# Interface substitutions in a minibinder against a phage ABA sandwich protein

## The starting design

The starting design was a 64-residue minibinder set against a strand edge of a phage ABA sandwich domain-containing protein, of which the sequence below may be one domain.

Target: MKNNEYPTWLVSLDIAQELKEIGFDERCLFAFDAEKNDLYLIQREKKECVWYEDVSLLYEPVVPPDSFLIPTWDDILAWFRAKGYKITFKDINIGTQCAFYHLDIKEGHTFSYFAKKYEKAREGLVMKLIEVHKEFGNNIKRFD

Starting binder: MKSKKELEELALELLKAIGISPDDVKITDVDQDNGIVEVNAKNVDLPTPDPDPKKWKPITIIID

Backbone model:
Amino acid sequence: MKNNEYPTWLVSLDIAQELKEIGFDERCLFAFDAEKNDLYLIQREKKECVWYEDVSLLYEPVVPPDSFLIPTWDDILAWFRAKGYKITFKDINIGTQCAFYHLDIKEGHTFSYFAKKYEKAREGLVMKLIEVHKEFGNNIKRFD
Amino acid sequence: MKSKKELEELALELLKAIGISPDDVKITDVDQDNGIVEVNAKNVDLPTPDPDPKKWKPITIIID
């Protein structure tokens, strides 16, 4: 996808693929069709919304074989927070500091990431969350 | 490409910028290849499971 056409409020395609690998299966507004190399809007049910009838929409909850879900950054942060990750962002004069911990992971060890631009700090944080979740996510206690 | 010394100095500078004095930081490891600095710190203004400001807390700092 070309530079200015891909929404900055959606995660990158690479991150979306990594999220699929760690079990992200929440409903999203968007998916990427790898065969058509195109981003499209997902409709959950016909009765929910019909405002954009000329937009290609999926009526099924299942994404086509070569498609995968594209969450927003907020969707992913909420997903991790729901698993017990505590996440903060702090803008400082020289950039953005962000950090997270989970009580069940390395005894609550704090992981901190810094970048000059917020969007890069957010990306680095999410990539680190994915990495940590892949390695230590099985340590997380259930929250029923 | 940052040297080990540059990473240590930058980590201390970042912590100082968010209100953590260098006197409250002990560097415990540096991974030069990945830009990672491990520290123990107190009086931190970051998310931490232990709010006790007097206790030293382990923090991994990743530098872009």

Residues numbered 64 or below here belong to the binder, and all higher numbers to the target. All structures and effects on binding are computed estimates, not measurements.

The binder's third strand paired with the target through backbone hydrogen bonds, from T60 to T110 and S112 and from I62 to S112 and F114. Just beyond it, D64 formed a salt bridge with K120. In the preceding loop, D45 formed a salt bridge with K90, and P47 lay on T88, A99 and Y101. From the first helix, L14 reached F114 and I18 reached I92.

Each variant was built on, and compared with, the best design up to that point, called the current lead.

## The paired strand, helix and loop

T48I/T60Y/I62T changed a loop threonine that grazed Y101 and T110, along with both pairing residues: T60, which also touched H109 and F111, and I62, which lay against Y113 and K128. The variant underperformed in silico and had no reliable pose. A small polar residue at 62 may have given up useful hydrophobic contact.

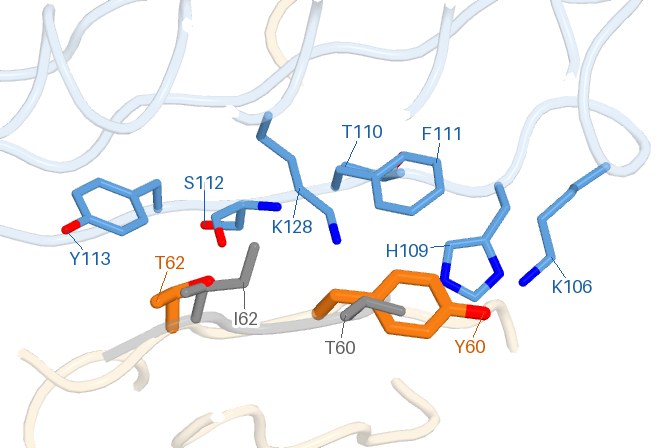
T60Y and I62T overlaid on the earlier pose near H109, F111 and Y113, with old side chains gray, new ones orange and target residues blue. Throughout, dashed lines are the polar contacts of just the one model drawn; a bond that most other predictions lack is treated as absent in the text.

L14M/I18L/P58M replaced the helix contacts to F114 and I92 and a strand proline that brushed H109 and T110. Predicted binding was weaker. The model could not place this binder with confidence, leaving the cause unclear.

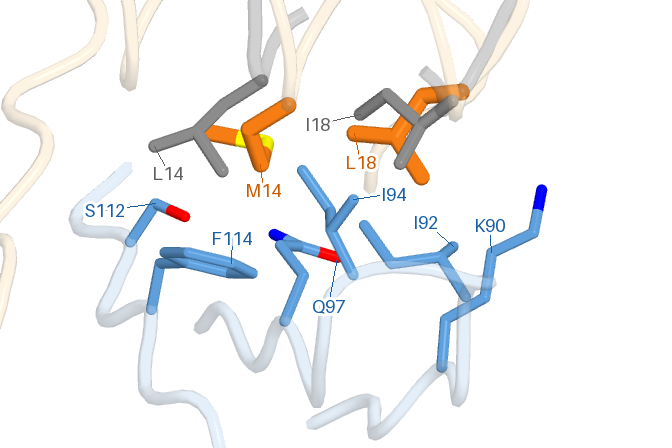
L14M and I18L beside target I92, I94 and F114.

In the loop, D45E/L46I/P49L altered the partner of K90, a leucine at the fringe of Q97, A99 and S112, and a proline resting on Y101, L103 and G108. By the model, the variant was far less likely to bind, and its placement was uncertain. Losing the proline ring could have loosened the loop.

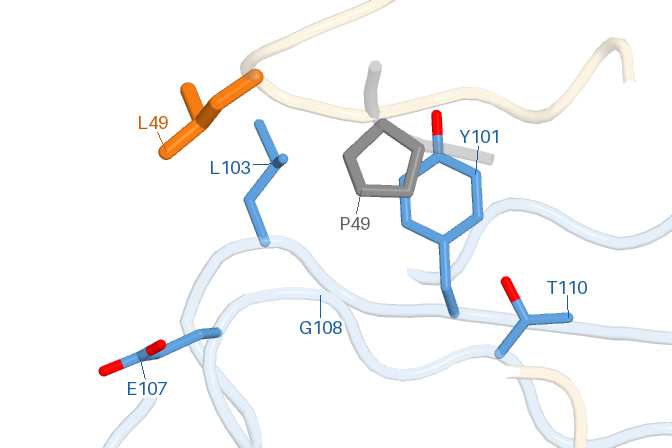
P49L overlaid on the earlier pose near target Y101, L103 and G108.

I59S/T60F/I61Q covered consecutive strand positions: I59 on T110, the pairing residue T60, and I61, which skimmed S112. It underperformed by a wide margin in silico, again without a dependable pose. All three original residues were β-branched, a shape that favors strands, so their removal may have destabilized the pairing edge.

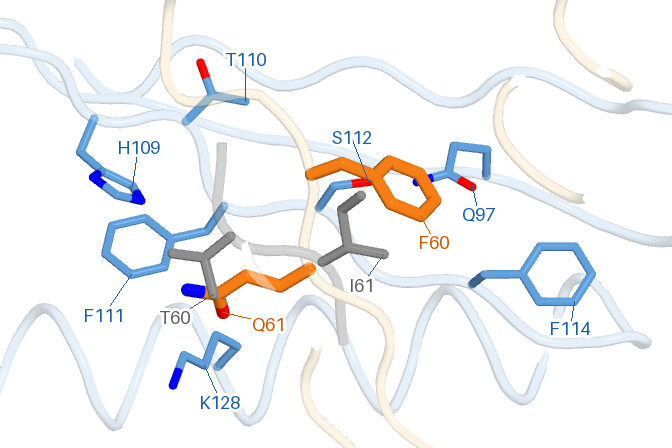
T60F and I61Q overlaid on the earlier pose near target H109, F111 and S112.

I18M/I36T/T48V replaced the helix contact to I92, a second-strand residue with no persistent target contact, and the threonine beside Y101 and T110. This variant was predicted to bind more tightly and became the current lead. M18 reached Q97 and F114, and V48 settled on A99 and Y101. Methionine's reach and valine's nonpolar surface plausibly suited these patches, though neither was tested alone.

The pose also shifted. P47 left Y101 and T110, gaining contact with K90 and Q97 and a backbone hydrogen bond to T88. The strand slid along its partner, so that T60 now paired with S112 and F114, and I62 with F114.

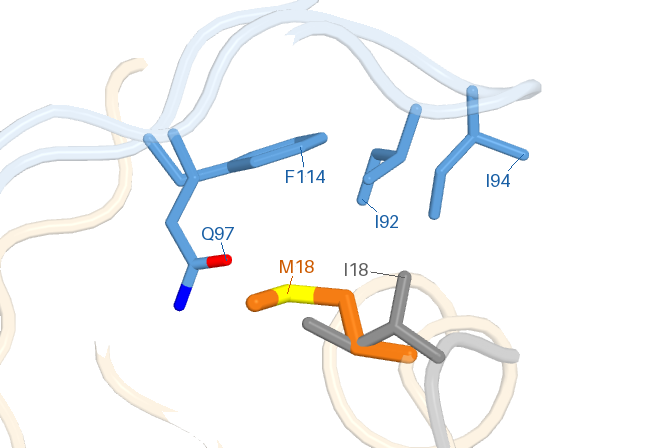
I18M near target I92, Q97 and F114, with the old binder overlaid on the new pose.

## The loop and the strand's far end

V44K/D45E/I62F changed a loop valine without regular target contact, the salt bridge to K90, and the isoleucine now lying on A115 and K120. Much weaker binding was predicted. F62 kept its backbone pairing and added contacts with Y113 and G124, but E45 only grazed K90. The lost salt bridge, or an awkward fit of the ring, may have outweighed the added contact.

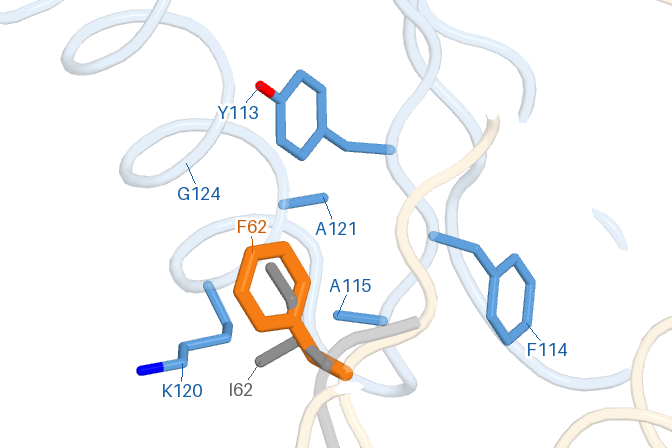
I62F among target Y113, A115, K120 and G124.

P49A/P58A/I62V trimmed the proline on Y101, the proline whose backbone bonded to S112, and the isoleucine on A115 and K120. The model rated it less likely to bind. Both alanines preserved those contacts, whereas V62 no longer reached K120 and P47 lost its bond to T88. Reduced packing and a more flexible backbone were both possible causes.

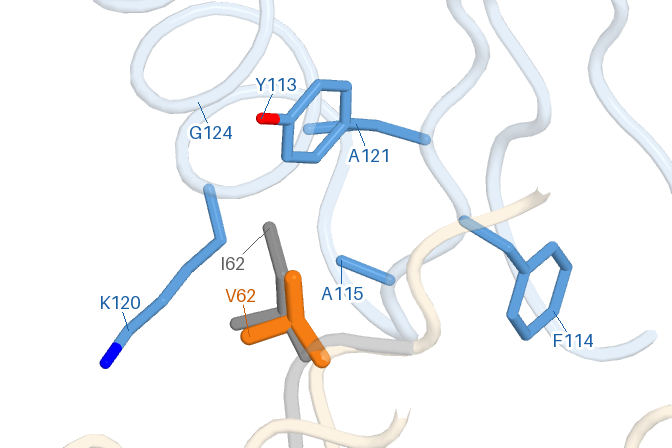
I62V beside target A115 and K120.

D45Q/P47S/I59M replaced the partner of K90, the proline spread over T88, K90 and Q97 to A99, and an isoleucine at the edge of S112. It underperformed the current lead in silico. M59 gained packing against Q97 and S112, but neutral Q45 formed no salt bridge and S47 retained only T88. The loop probably gave up more than the strand gained.

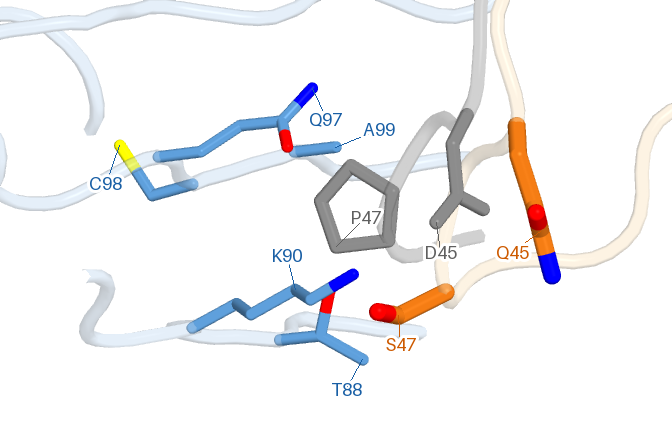
P47S and D45Q near target T88, K90 and Q97.

## The helix and its neighbors on the sheet

K16A/M18I/V48T changed a helix lysine with no lasting target contact and reverted both M18, on Q97 and F114, and V48, on A99 and Y101. The variant was predicted to bind more weakly. I18 touched I92 and Q97 but missed F114, T48 made only glancing contact, and P47 lost part of its footing. This suggested that M18, V48 or both had contributed to the earlier gain.

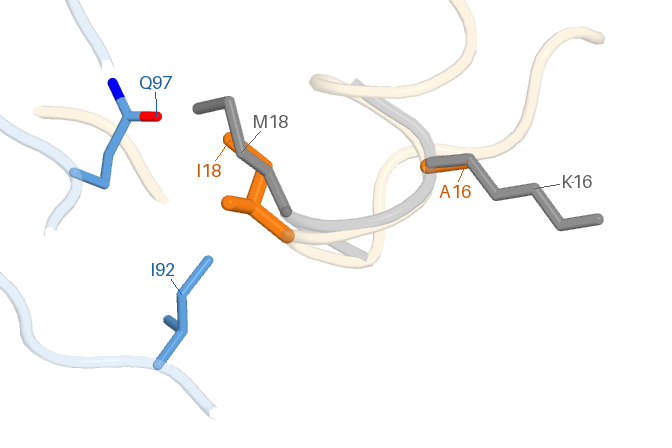
M18I and K16A with target I92 and Q97, the old binder overlaid on the new pose.

V48F/P58T/I62M replaced the valine on A99 and Y101, the proline bonded to S112, and the isoleucine on A115 and K120. Binding was far less likely by the model, which found no trustworthy pose. An aromatic ring may have been too large at 48, although the strand changes could also have been responsible.

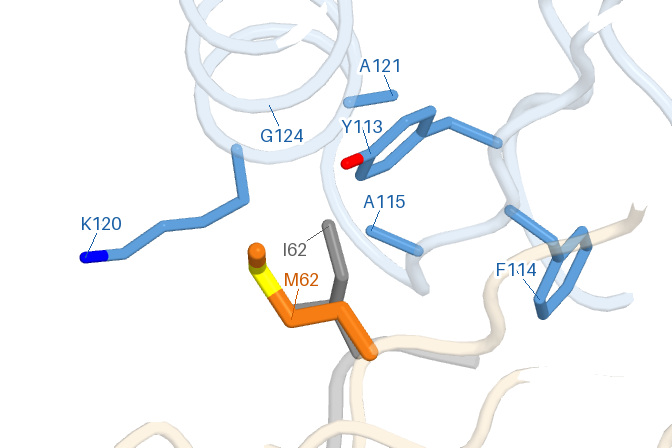
I62M near target Y113, A115 and K120.

L14I/V48I/T60E altered the leucine on F114, the same loop valine, and the pairing threonine, whose side chain lay on Y113. It underperformed in silico. Yet I14 added I94, I48 added F100 and T110, and E60 kept the pairing, so the contacts did not explain the result. Isoleucine's lower helix propensity or glutamate's lower strand propensity might have mattered.

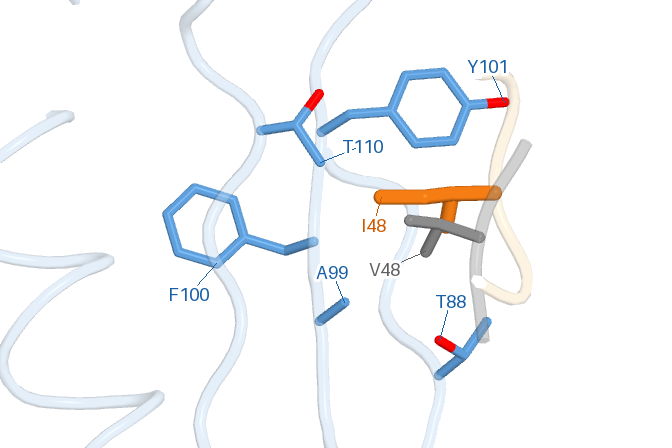
V48I against target A99, F100, Y101 and T110.

## The strand beside target Y113 and the helix beside target F114

S3T/D33E/T60I combined two positions lacking steady target contact with the threonine that paired with S112 and F114 and touched Y113. Predicted binding was about the same, and the current lead was kept. I60 reproduced the threonine's contacts, suggesting that its hydroxyl was dispensable in this pose and that another β-branched residue could serve.

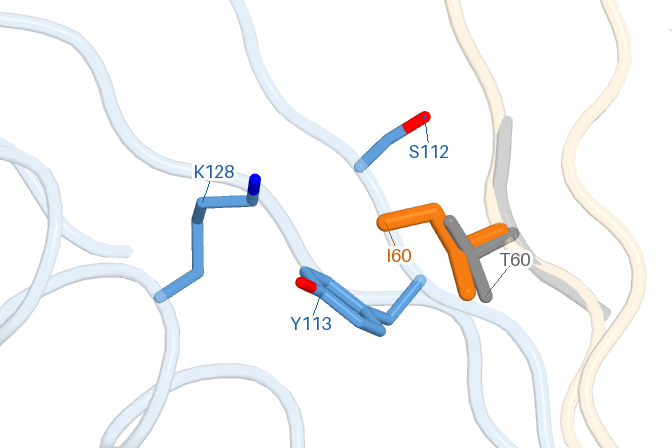
T60I beside target S112 and Y113.

L14A/E38K/D45E shortened the leucine on F114, reversed a charge away from the interface, and lengthened the partner of K90. By the model, this variant was less likely to bind. A14 still touched F114, presumably over less area, and M18 moved from Q97 to I92. E45 formed no salt bridge, suggesting that negative charge alone was not enough at this position.

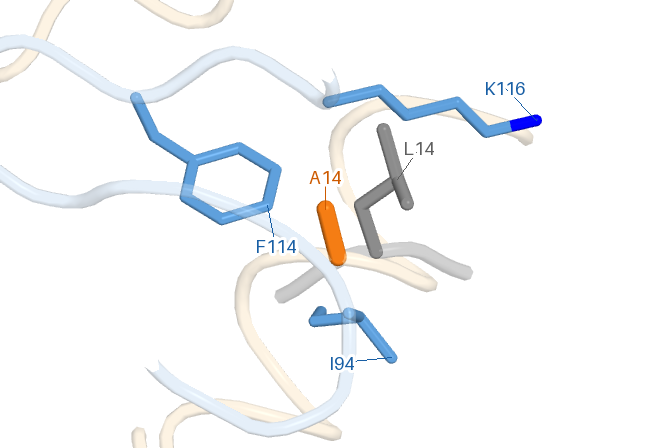
L14A near target I94, F114 and K116.

L14R/I62L/D64L replaced the helix contact to F114, the isoleucine on A115 and K120, and the terminal aspartate, which also rested on K120. The prediction was for weaker binding. R14 touched I94 instead of F114, and L64 had no consistent contact, while L62 kept its contacts and added Y113. Placing a charge at a hydrophobic patch and removing one beside a lysine could each have been costly.

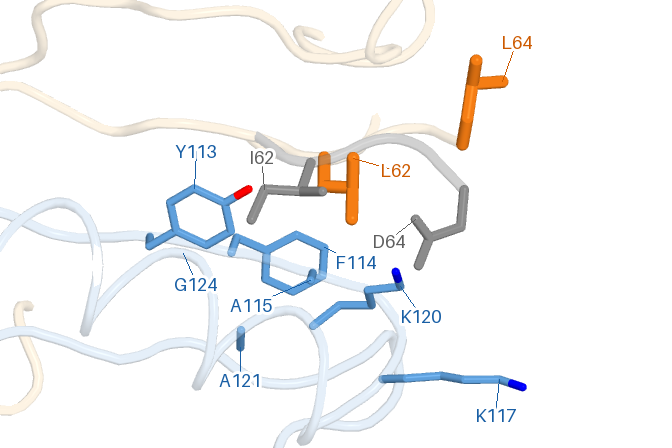
I62L and D64L near target Y113, A115 and K120.

D45E/T60K/D64N changed the aspartates at K90 and K120 and the pairing threonine on Y113. It underperformed in silico. K60 maintained the pairing, E45 exchanged the salt bridge for a backbone hydrogen bond to Q97, and N64 scarcely met K120. The more positive binder may have been a poorer match for this lysine-bearing surface.

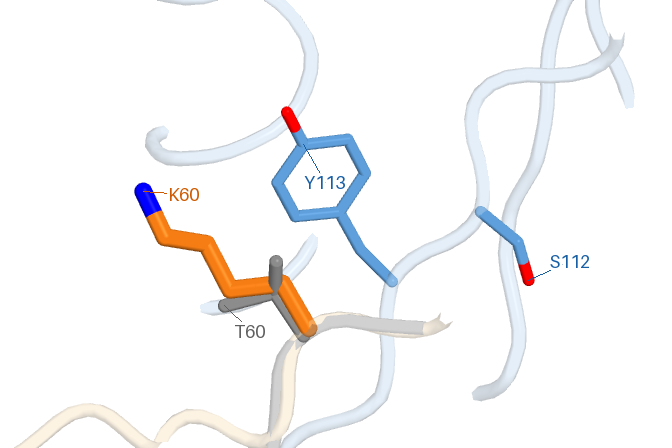
T60K beside target S112 and Y113.

## The interface periphery, loop and strand

S21K/E38D/V44I involved two loop residues and a second-strand residue, none in steady contact with the target. It outperformed the current lead in silico and replaced it. I44 only brushed Q97, but M18 gained I92 and I94, and I59 packed against S112. The benefit may therefore have been indirect, through better seating of existing interface residues.

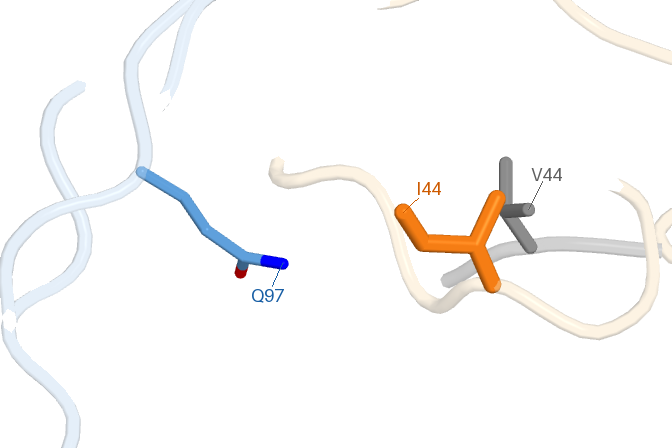
V44I near target Q97.

K16A/I20V/K42R changed one helix and two loop positions, likewise without persistent target contacts. The variant was predicted to bind much more tightly and was carried forward. The new residues also stayed clear of the target, while P47 lost A99 and its bond to T88, and V48 lost Y101. The contacts thus did not account for the gain. Alanine may have stabilized the helix, but K16A had also appeared in an underperforming variant and could not be credited alone.

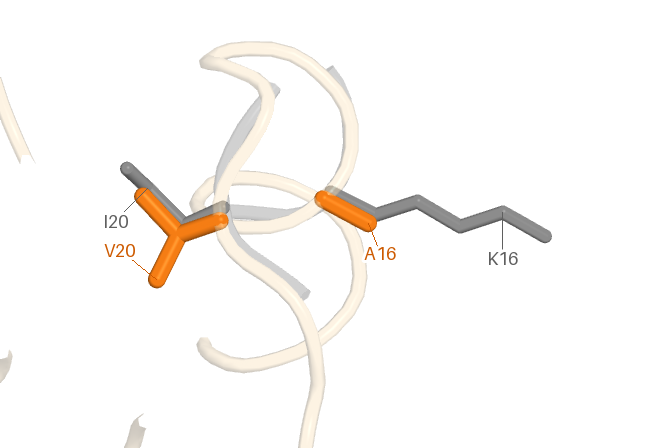
K16A and I20V, with no target residue close enough to be drawn.

V48S/I61L/D64S replaced the valine now on T110, the isoleucine now on F114, and the aspartate at the edge of K120. The model judged it far less likely to bind. The pose shifted, S48 and L61 made only marginal contacts, and S64 merely grazed Y113. M18 lost I92 and F114, and L14 lost K116. Disruption of the hydrophobic cluster around F114 was a plausible cause.

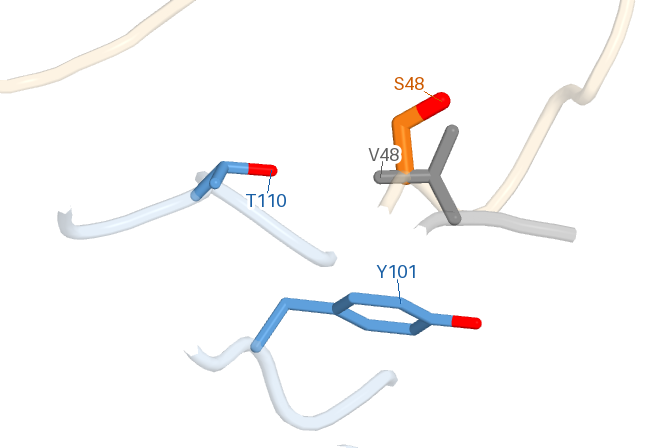
V48S near target Y101 and T110, with the old binder overlaid on the new pose.

## The resulting complex

The best design overall carried K16A/I18M/I20V/S21K/I36T/E38D/K42R/V44I/T48V. It far outperformed the starting design in silico, with a confidently predicted interface.

Final binder: MKSKKELEELALELLAAMGVKPDDVKITDVDQDNGTVDVNARNIDLPVPDPDPKKWKPITIIID

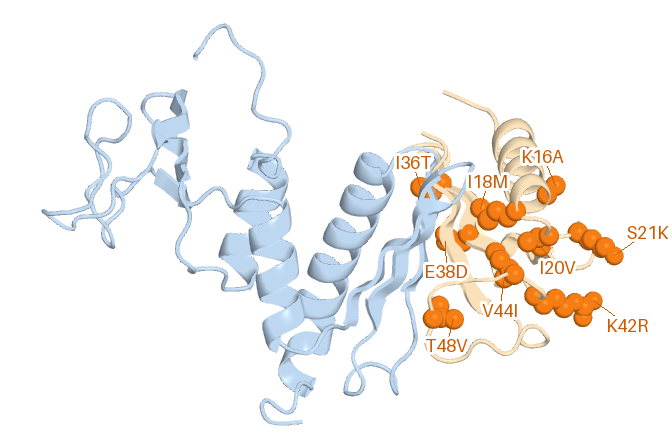
The final complex, with the target pale blue, the binder pale orange and side chains differing from the start as orange spheres.

## What the target favors

The predictions favor a binder strand that pairs with target S112 and F114 through positions 60 and 62. They prefer β-branched side chains along it: isoleucine at 59, 61 and 62, contacting S112 through A115, and threonine or isoleucine at 60. Variants with aromatic or charged residues at 60, or any tested replacement at 62, underperformed.

On the helix, the model favors nonpolar residues. L14 and M18 joined I61 around target F114, with M18 also covering I92 and A17 touching I94.

In the loop, it favors aspartate at 45 for the salt bridge to target K90, proline at 47 over T88, K90 and Q97, valine at 48 against T110, and proline at 49 on Y101.

The predictions argue against lengthening or neutralizing D45, making 48 polar or bulkier, putting a charge at 14, and replacing the interface prolines or D64. Because substitutions always came in groups, these preferences are inferences. Added contacts did not reliably improve predicted binding, whereas modest changes just outside the interface accompanied the largest computed gain.